# Mutating an antibody Fv against an ESAT-6-like protein

The target is an ESAT-6-like protein from Chloroflexota: MDKVQMKYEELEQIATRLAEWSSRTQAAGQKFRQQFQVLQGGGWIGRGFDKFADESESLLLPAVQKLEDVLEQVSNIIRQSVERMQQAEEEARGRFNF

The starting Fv, with heavy and light chains each numbered sequentially: VH: QVQLQESGPGLVAPSQSLSITCTVSGFELTVRNVNWVRQPPGKGLEWLGMIWTDGSTTYNSALKSRLSISKDNSKSQVFLKMNSLHTDDTARYYCARSRFQNFAYWGQGTTVTVSS VL: DIVLTQSPASLSASVGETVTITCRASGNIYGFLAWYQQKQGKSPQLLVYYNNRLADGVPSRFSGSGSGTQYSLKINSLQPDDFGSYYCQHDFSKYTFGGGTKLEIK

In silico complex, binder last:
Amino acid sequence: MDKVQMKYEELEQIATRLAEWSSRTQAAGQKFRQQFQVLQGGGWIGRGFDKFADESESLLLPAVQKLEDVLEQVSNIIRQSVERMQQAEEEARGRFNF
Amino acid sequence: QVQLQESGPGLVAPSQSLSITCTVSGFELTVRNVNWVRQPPGKGLEWLGMIWTDGSTTYNSALKSRLSISKDNSKSQVFLKMNSLHTDDTARYYCARSRFQNFAYWGQGTTVTVSS
Amino acid sequence: DIVLTQSPASLSASVGETVTITCRASGNIYGFLAWYQQKQGKSPQLLVYYNNRLADGVPSRFSGSGSGTQYSLKINSLQPDDFGSYYCQHDFSKYTFGGGTKLEIK
């Protein structure tokens, strides 16, 4: 395995790990929202919950969604970049062989 | 290319069990969750449940007692089992994968008819 | 569980018109709402997620909006390819679909 192929394999592993963290972020977010819904429906009453609910809506929920999206997007960018670089290298080899 | 494909029995008798297999390609089941959705003829979509990357499951509350979702990560297969079938369970059954938490990739679906 | 009520159930419109489909939730879903298009005999296709974000490849004449319990899908300058069924879906805690809206050519 040459040094260029080793770097492609490392980049693909990084892309896979980022996609795994995106899925874990989705799971954590959805499980948090399930508990949030229970607290809203189950009658935690008072200024503490009202403030927590306001901050969750304005800050926490959007931030978790953004993190999930960014992890997915960076994973895709890495994979697409590796594909383009591998295809360009293969085309150069094909021209050299002819 | 992300692809999902459902395979099921077609016709099943009432009171029996339904088993459908979703075969996936273009992604790993250790990295992405998979969801099950059905659509009765001429009616709307109904979410049935999902299996998370770690193998845990979440179900539609109305159907939970009859549903079981499992997977084999190495075979790239997700399995839906539904017990105690009724004629109302006649539907097209889909598996779907999310991209942004919502179902961006769908199989073609497989039709299951529950009839005696 | 949160119930989605979608209206209208059916709608007739001409090419070039602008239409709006609505989705009401029985409780606050904090913008965790998506829209799908389904053409006759085909699988659903994601159009909008997280209230107002377009899925990849979806034309900008589609737009989502809303907050709290009230959400809408707007389709500007209808094209022939836009006719079919539309579903809202929340993904706040679990998944629930609305009853659907059939959009037919006038």

All structures and changes in binding here come from computation, not measurement.

## Mutant 1

When heavy W52->A is introduced, the complex is predicted to be far tighter. The tryptophan packs against target A27 and Q30, whereas alanine makes no lasting contact, and light Y95 gains a hydrogen bond to target Q26. The bulky ring probably crowds this helix and keeps neighbouring loops from settling. This mutant becomes the template.

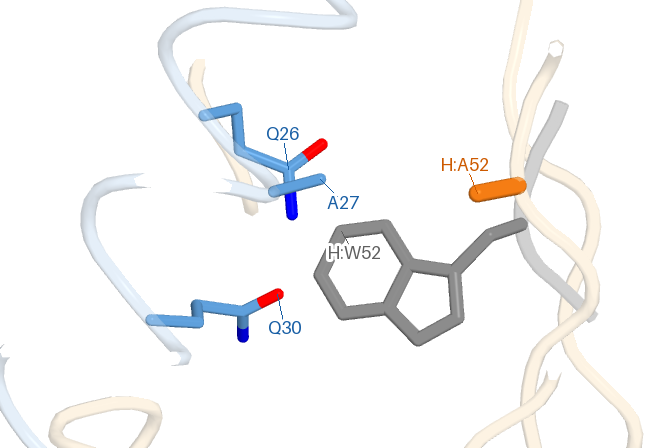
Heavy W52->A near target Q26, A27 and Q30, with the old side chain gray, the new one orange and target residues blue. Each close-up shows one of several predicted models, with close polar atoms joined by dashes; the text goes by what most predictions agree on, which may be fewer bonds.

## Mutant 2

Heavy M50->Q is evaluated next, and the result is a far looser predicted binder than the template. The methionine, in CDR-H2, only grazes target Q26 and Q30, and the mutant has no reliable pose. The contacts do not explain so large a loss, though a polar amide may be poorly suited to a sheltered site. The template stays.

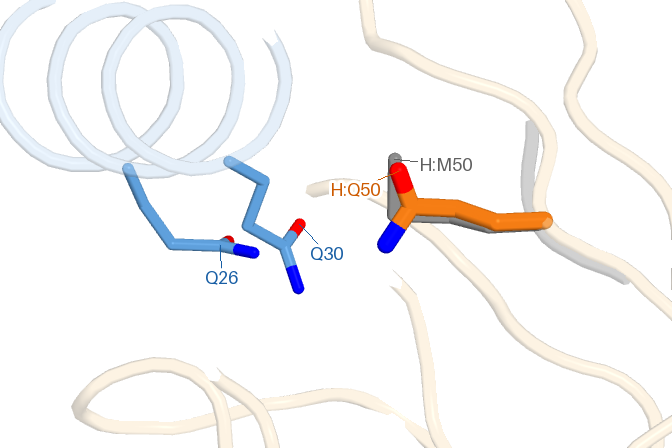
Heavy M50->Q overlaid on the template's pose, beside target Q26 and Q30.

## Mutant 3

Heavy T30->D with light Y30->R, F92->S and Y95->F appears highly detrimental to predicted binding. No convincing pose emerges. In the template, heavy T30 only brushes target E20, but the three aromatics do much more. Light Y30 lies against target F36, E57 and L61 and hydrogen-bonds to Q40, light F92 rests on target R33, and light Y95 hydrogen-bonds to target Q26 and Q30. Losing two rings and a hydroxyl together may be too much, and the set is dropped.

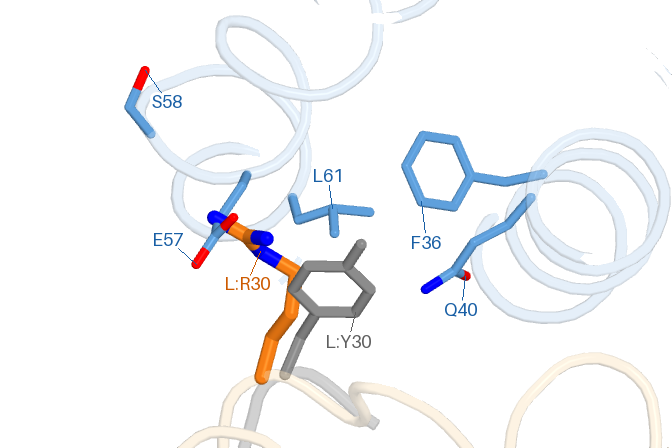
Light Y30->R overlaid on the template's pose, near target F36, Q40, E57 and L61.

## Mutant 4

After heavy S56->P and light D91->P, the binder shows a large loss in predicted affinity and cannot be placed with confidence. Heavy S56 scarcely reaches target K31, while light D91 has a backbone hydrogen bond to target R33. Proline restricts the backbone and could distort either loop. Neither mutation is kept.

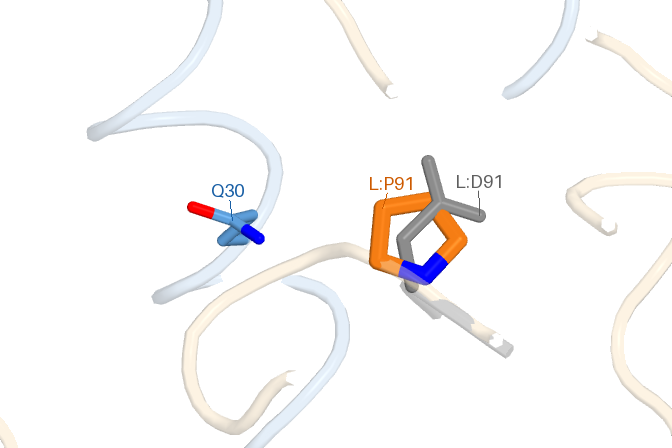
Light D91->P overlaid on the template's pose, with target Q30.

## Mutant 5

With heavy T30->V and light N28->I, D91->E and F92->Y, the binder is predicted to hold the target less tightly. Heavy 30 still just skims target E20, and light 28 remains out of contact. Light Y92 keeps the packing and backbone bond to target R33, light E91 adds a backbone bond to target Q30, and heavy F100 gains packing on target E68. These contacts do not account for the loss. The template is unchanged.

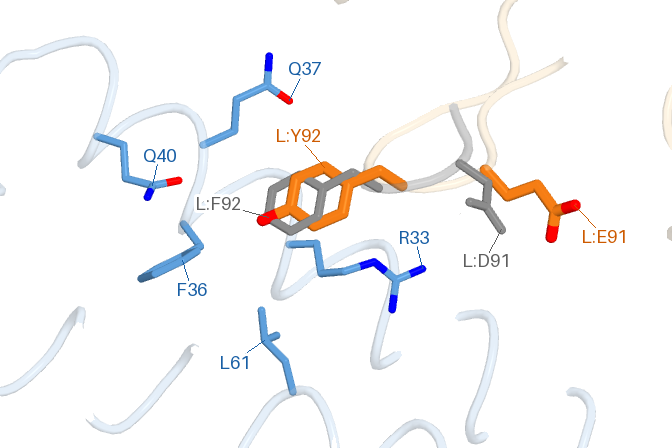
Light F92->Y and D91->E, with target R33, F36, Q37, Q40 and L61.

## Mutant 6

When heavy Q101->T and light F92->W are introduced, the modelled complex is much weaker. Heavy Q101 packs on target Q26 and forms a backbone hydrogen bond to E68, but the shorter threonine hardly reaches either. Light W92 keeps its hold on target R33 and extends to L61, while light Y30 loses its packing on target F36 and L61, perhaps displaced by the larger ring. New contacts from heavy S56 to target K31 and light F32 to target Q65 do not compensate. Both mutations are discarded.

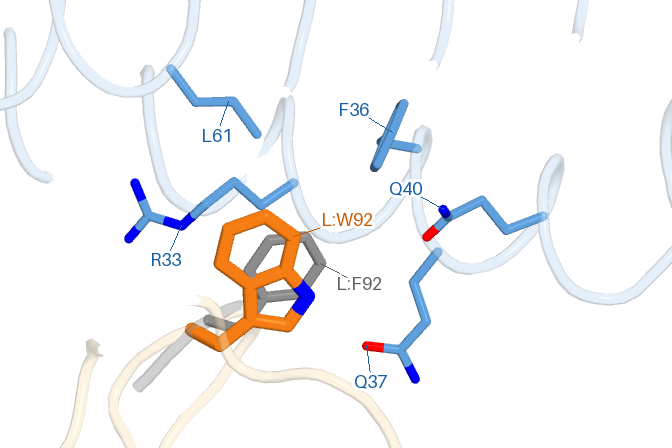
Light F92->W among target R33, F36, Q37, Q40 and L61.

## Mutant 7

Heavy M50->F and F100->M are evaluated with light S93->F and Y95->F, giving a looser predicted binder. Heavy F50 makes no stable target contact, and heavy M100 packs on target D69 and E72 as the phenylalanine does. Light 93 trades its hydrogen bond to target Q37 for packing, and light 95 loses its bonds to target Q26 and Q30. Although new bonds to Q26 and Q30 form elsewhere, this glutamine-rich surface may prefer the two hydroxyls. The template stands.

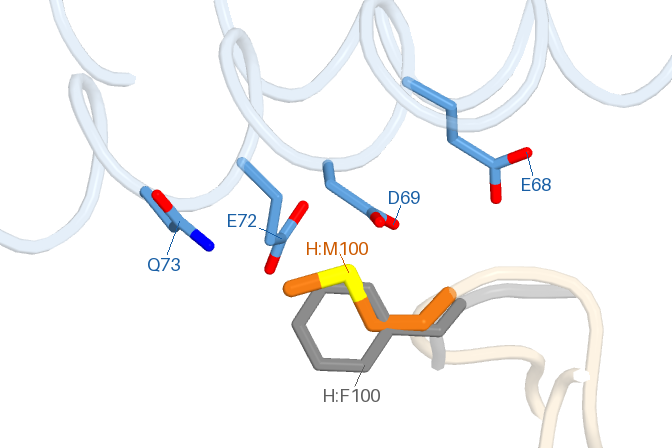
Heavy F100->M beside target E68, D69, E72 and Q73.

## Mutant 8

Light F32->L with F92->L appears strongly detrimental to computed binding, leaving no dependable pose. Both phenylalanines pack on target R33 in the template. Flat rings suit an arginine's guanidinium group, and removing both may leave it poorly supported. The pair is not kept.

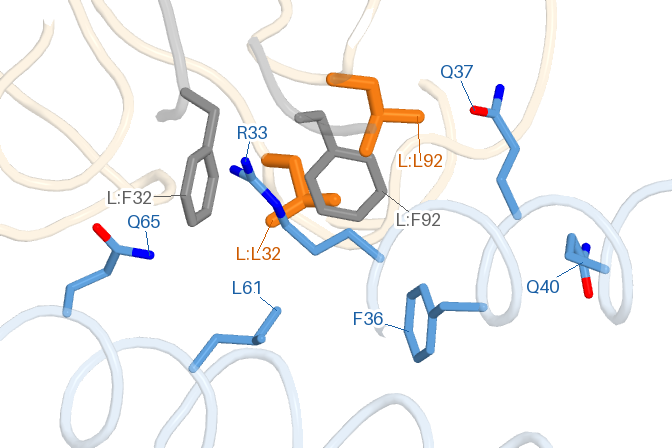
Light F32->L and F92->L overlaid on the template's pose, around target R33, F36, L61 and Q65.

## Mutant 9

After light Y50->F, predicted affinity is about level with the template. Either ring packs on target Q65, so the hydroxyl in this CDR-L2 position seems dispensable. Light F32 gains packing on target Q65 and light F92 on target L61, without evident benefit. The template retains tyrosine.

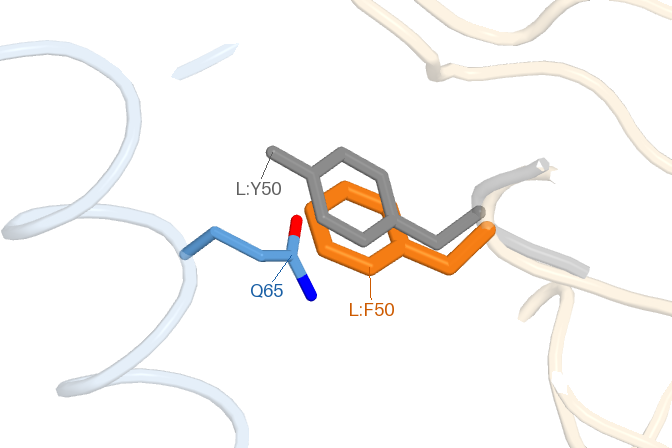
Light Y50->F against target Q65.

## Mutant 10

With light F32->Y and K94->W, the binder is predicted to bind more tightly. Light Y32 preserves the packing on target R33. At light 94, in CDR-L3, lysine barely meets target Q30 and Q34, whereas tryptophan packs on Q30, K31 and Q34, hydrogen-bonds to Q34 and forms a backbone bond to Q30. Light Y95 gives up its own packing on target Q30. Covering these long side chains with an indole is a plausible source of the gain, though neither mutation is tested alone. Both enter the template.

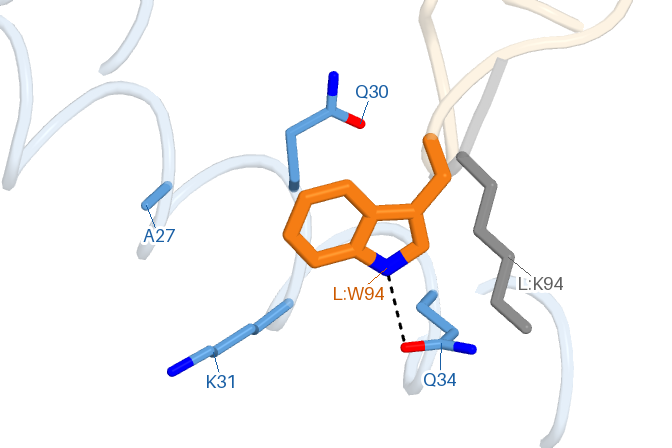
Light K94->W beside target A27, Q30, K31 and Q34.

## Mutant 11

When heavy T53->V, R99->K and F100->K and light D91->S are introduced, the predicted complex is tighter. Heavy V53 packs on target R24, which threonine only grazes. Heavy 99 goes from brushing target N76 to packing and forming a salt bridge with E72, while heavy 100 loses its packing on target D69 and E72 and its backbone bond to Q26. Light S91 keeps the backbone bond to target R33 and adds one to Q30.

Hydrogen bonds also appear from heavy Q101 to target E68, light Y30 to target E57 and light Y32 to target Q65. A more positive binder may suit the target's acidic patch, but credit cannot be divided. All four mutations join the template.

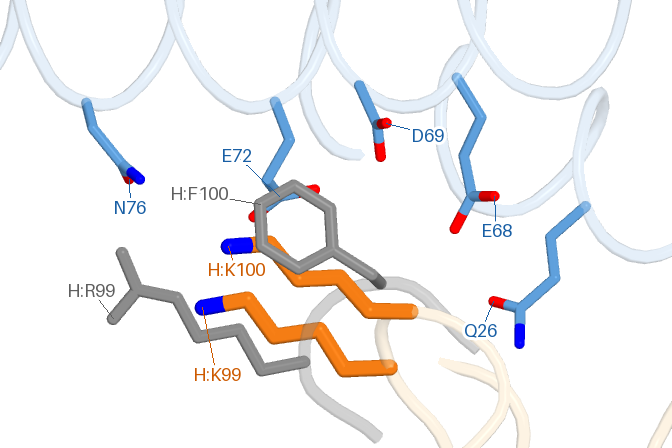
Heavy R99->K and F100->K near target Q26, E68, D69, E72 and N76.

## Mutant 12

Heavy R32->G and D54->H are evaluated with light Y32->F and S91->R, and the result is a far looser predicted binder in a different pose. Heavy 32 loses its salt bridge to target E72 and its hydrogen bond to S23, and heavy 54 drifts from target R24 toward L59. Light F32 now lies on target Q40, I45 and F49, and light R91 pairs with target E57. Removing one anchoring arginine and putting another at the tight CDR-L3 contact may drive the shift. None is carried forward.

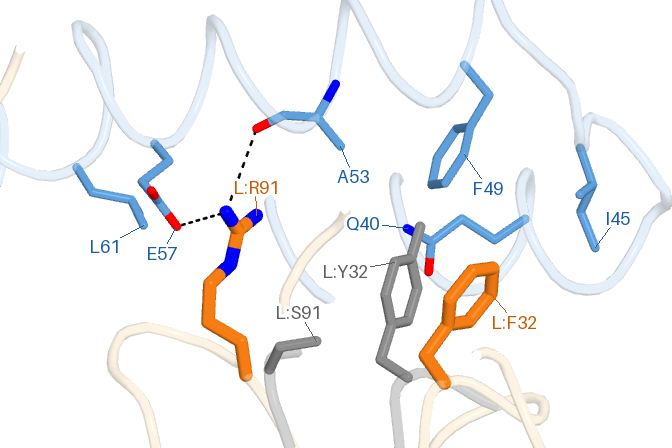
Light Y32->F and S91->R, with the template overlaid on the new pose, near target Q40, I45, F49, A53, E57 and L61.

## Mutant 13

Heavy N33->H and D54->L with light Y30->F and Y95->M appear detrimental to predicted binding. Heavy H33 keeps the bond to the backbone of target S23 and adds one to Q26, and heavy L54 takes over packing on target R24 from heavy V53. Light F30 still packs but cannot hydrogen-bond to target E57, and light M95 loses the bonds to target Q26 and Q30. Light Y32 also loses its bond to target Q65. The polar losses may outweigh the gains, and the template stays.

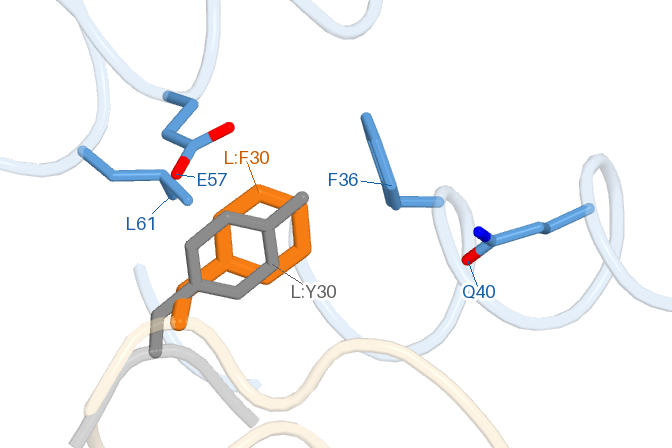
Light Y30->F against target F36, Q40, E57 and L61.

## Mutant 14

After light F92->N, the binder shows rough parity with the template in predicted affinity. Asparagine retains the packing and backbone hydrogen bond to target R33, although heavy Q101 loses its bond to target E68. In this template the ring at light 92 seems unnecessary, perhaps because the backbone does much of the work. The mutation is not adopted.

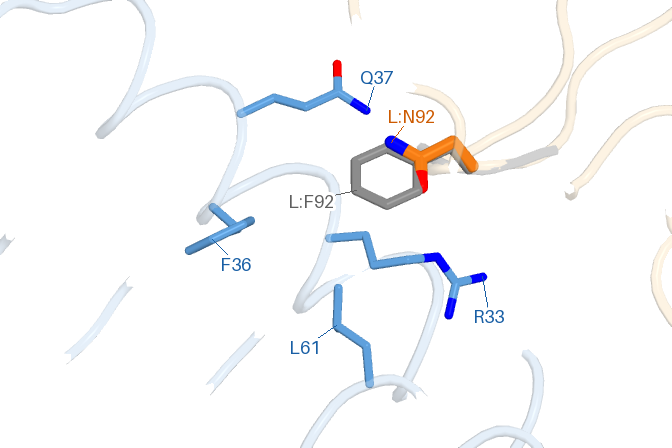
Light F92->N near target R33, F36, Q37 and L61.

## Mutant 15

With heavy S56->D and light F92->N, the binder is predicted to bind about as tightly. Heavy 56, previously out of contact, forms a salt bridge with target K31. Light N92 now hydrogen-bonds to target R33 and makes a backbone bond to Q37, while backbone bonding to target Q30 passes from light S91 and W94 to light S93. The rearrangement brings no net gain, so the template stands.

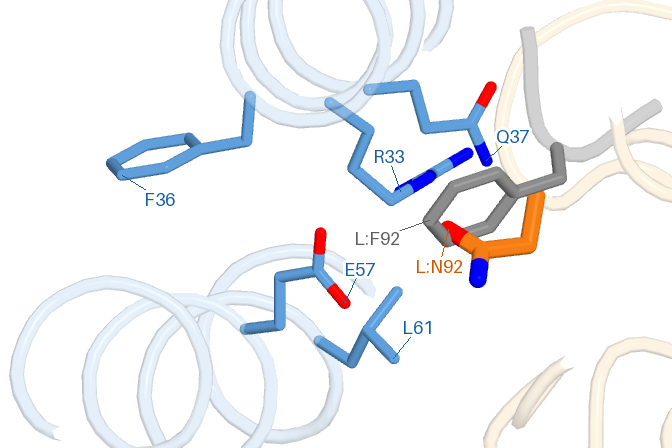
Light F92->N with target R33, F36, Q37, E57 and L61.

## Mutant 16

When light Y30->K and F92->M are introduced, the modelled complex is essentially no different in strength. Light K30 gives up packing on target F36 and L61 but forms a salt bridge with E57, which may compensate. Light M92 preserves both contacts with target R33, while light S91 and S93 lose bonds to target Q30 and Q37, respectively. Neither mutation is retained.

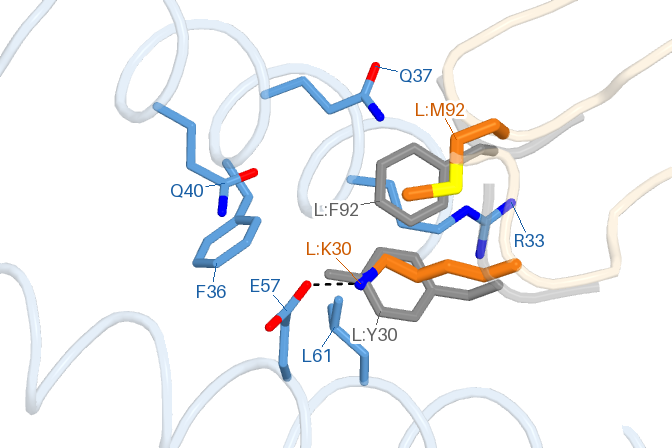
Light Y30->K and F92->M among target R33, F36, Q37, Q40, E57 and L61.

## Mutant 17

Heavy S56->D is evaluated alone, giving a predicted binder about as tight as the template. Aspartate again pairs with target K31, where serine makes no lasting contact. A salt bridge at the exposed rim probably repays little more than the cost of shedding water. The template keeps serine.

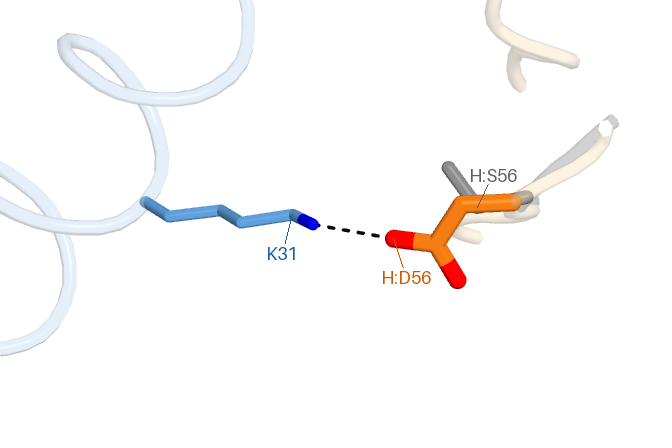
Heavy S56->D beside target K31.

## Mutant 18

Heavy N33->V with light Y30->F, S93->Q and Y95->T appears very detrimental to predicted binding, and no trustworthy pose results. Each replaced residue supplies hydrogen bonds: heavy N33 to the backbone of target S23, light Y30 to target E57, light S93 to target Q37, and light Y95 to target Q26 and Q30. Changing polarity or reach at all four probably dismantles this network. The set is dropped.

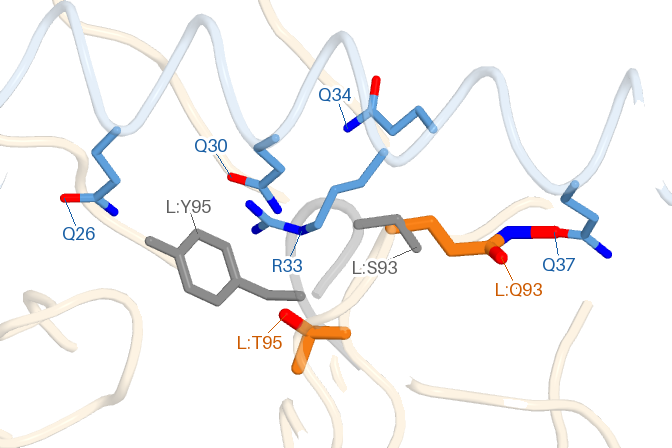
Light S93->Q and Y95->T overlaid on the template's pose, near target Q26, Q30, R33, Q34 and Q37.

## What this target wants from a binder

The best design is mutant 11, carrying heavy W52->A, T53->V, R99->K and F100->K and light F32->Y, D91->S and K94->W. It is predicted to bind far more tightly than the starting Fv, with a moderately confident interface.

Its sequence is: VH: QVQLQESGPGLVAPSQSLSITCTVSGFELTVRNVNWVRQPPGKGLEWLGMIAVDGSTTYNSALKSRLSISKDNSKSQVFLKMNSLHTDDTARYYCARSKKQNFAYWGQGTTVTVSS VL: DIVLTQSPASLSASVGETVTITCRASGNIYGYLAWYQQKQGKSPQLLVYYNNRLADGVPSRFSGSGSGTQYSLKINSLQPDDFGSYYCQHSFSWYTFGGGTKLEIK

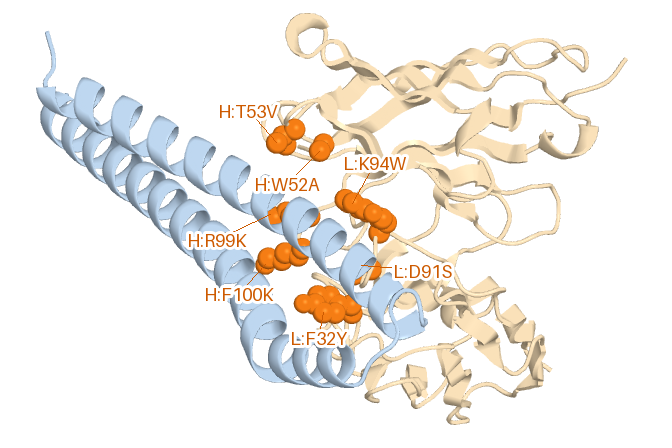
The final complex, with the target pale blue, the binder pale orange and side chains that differ from the start as orange spheres.

The predictions favor a small residue at heavy 52, opposite target A27 and Q30, the only gain traced to a single mutation. Along the same helix they favor light W94 over target Q30, K31 and Q34, heavy V53 on target R24, and hydrogen-bonding side chains at heavy 33 and 101 and light 93 and 95. Every mutant lacking light Y95 fares worse, though always with other mutations present.

Around target R33, the models favor an aromatic ring at light 32 and an undistorted backbone at light 91 and 92, where the side chain at 92 can vary. Target E57 accepts tyrosine or lysine at light 30. The acidic D69 and E72 are met by positive charges at light R53, heavy R32 and heavy K99, whereas a further salt bridge to target K31 adds nothing.

The predictions disfavor glutamine at heavy 50 and, less certainly because the mutations come in groups, prolines in the contact loops, arginine at light 91, tryptophan at light 92, and removing several rings or hydroxyls at once.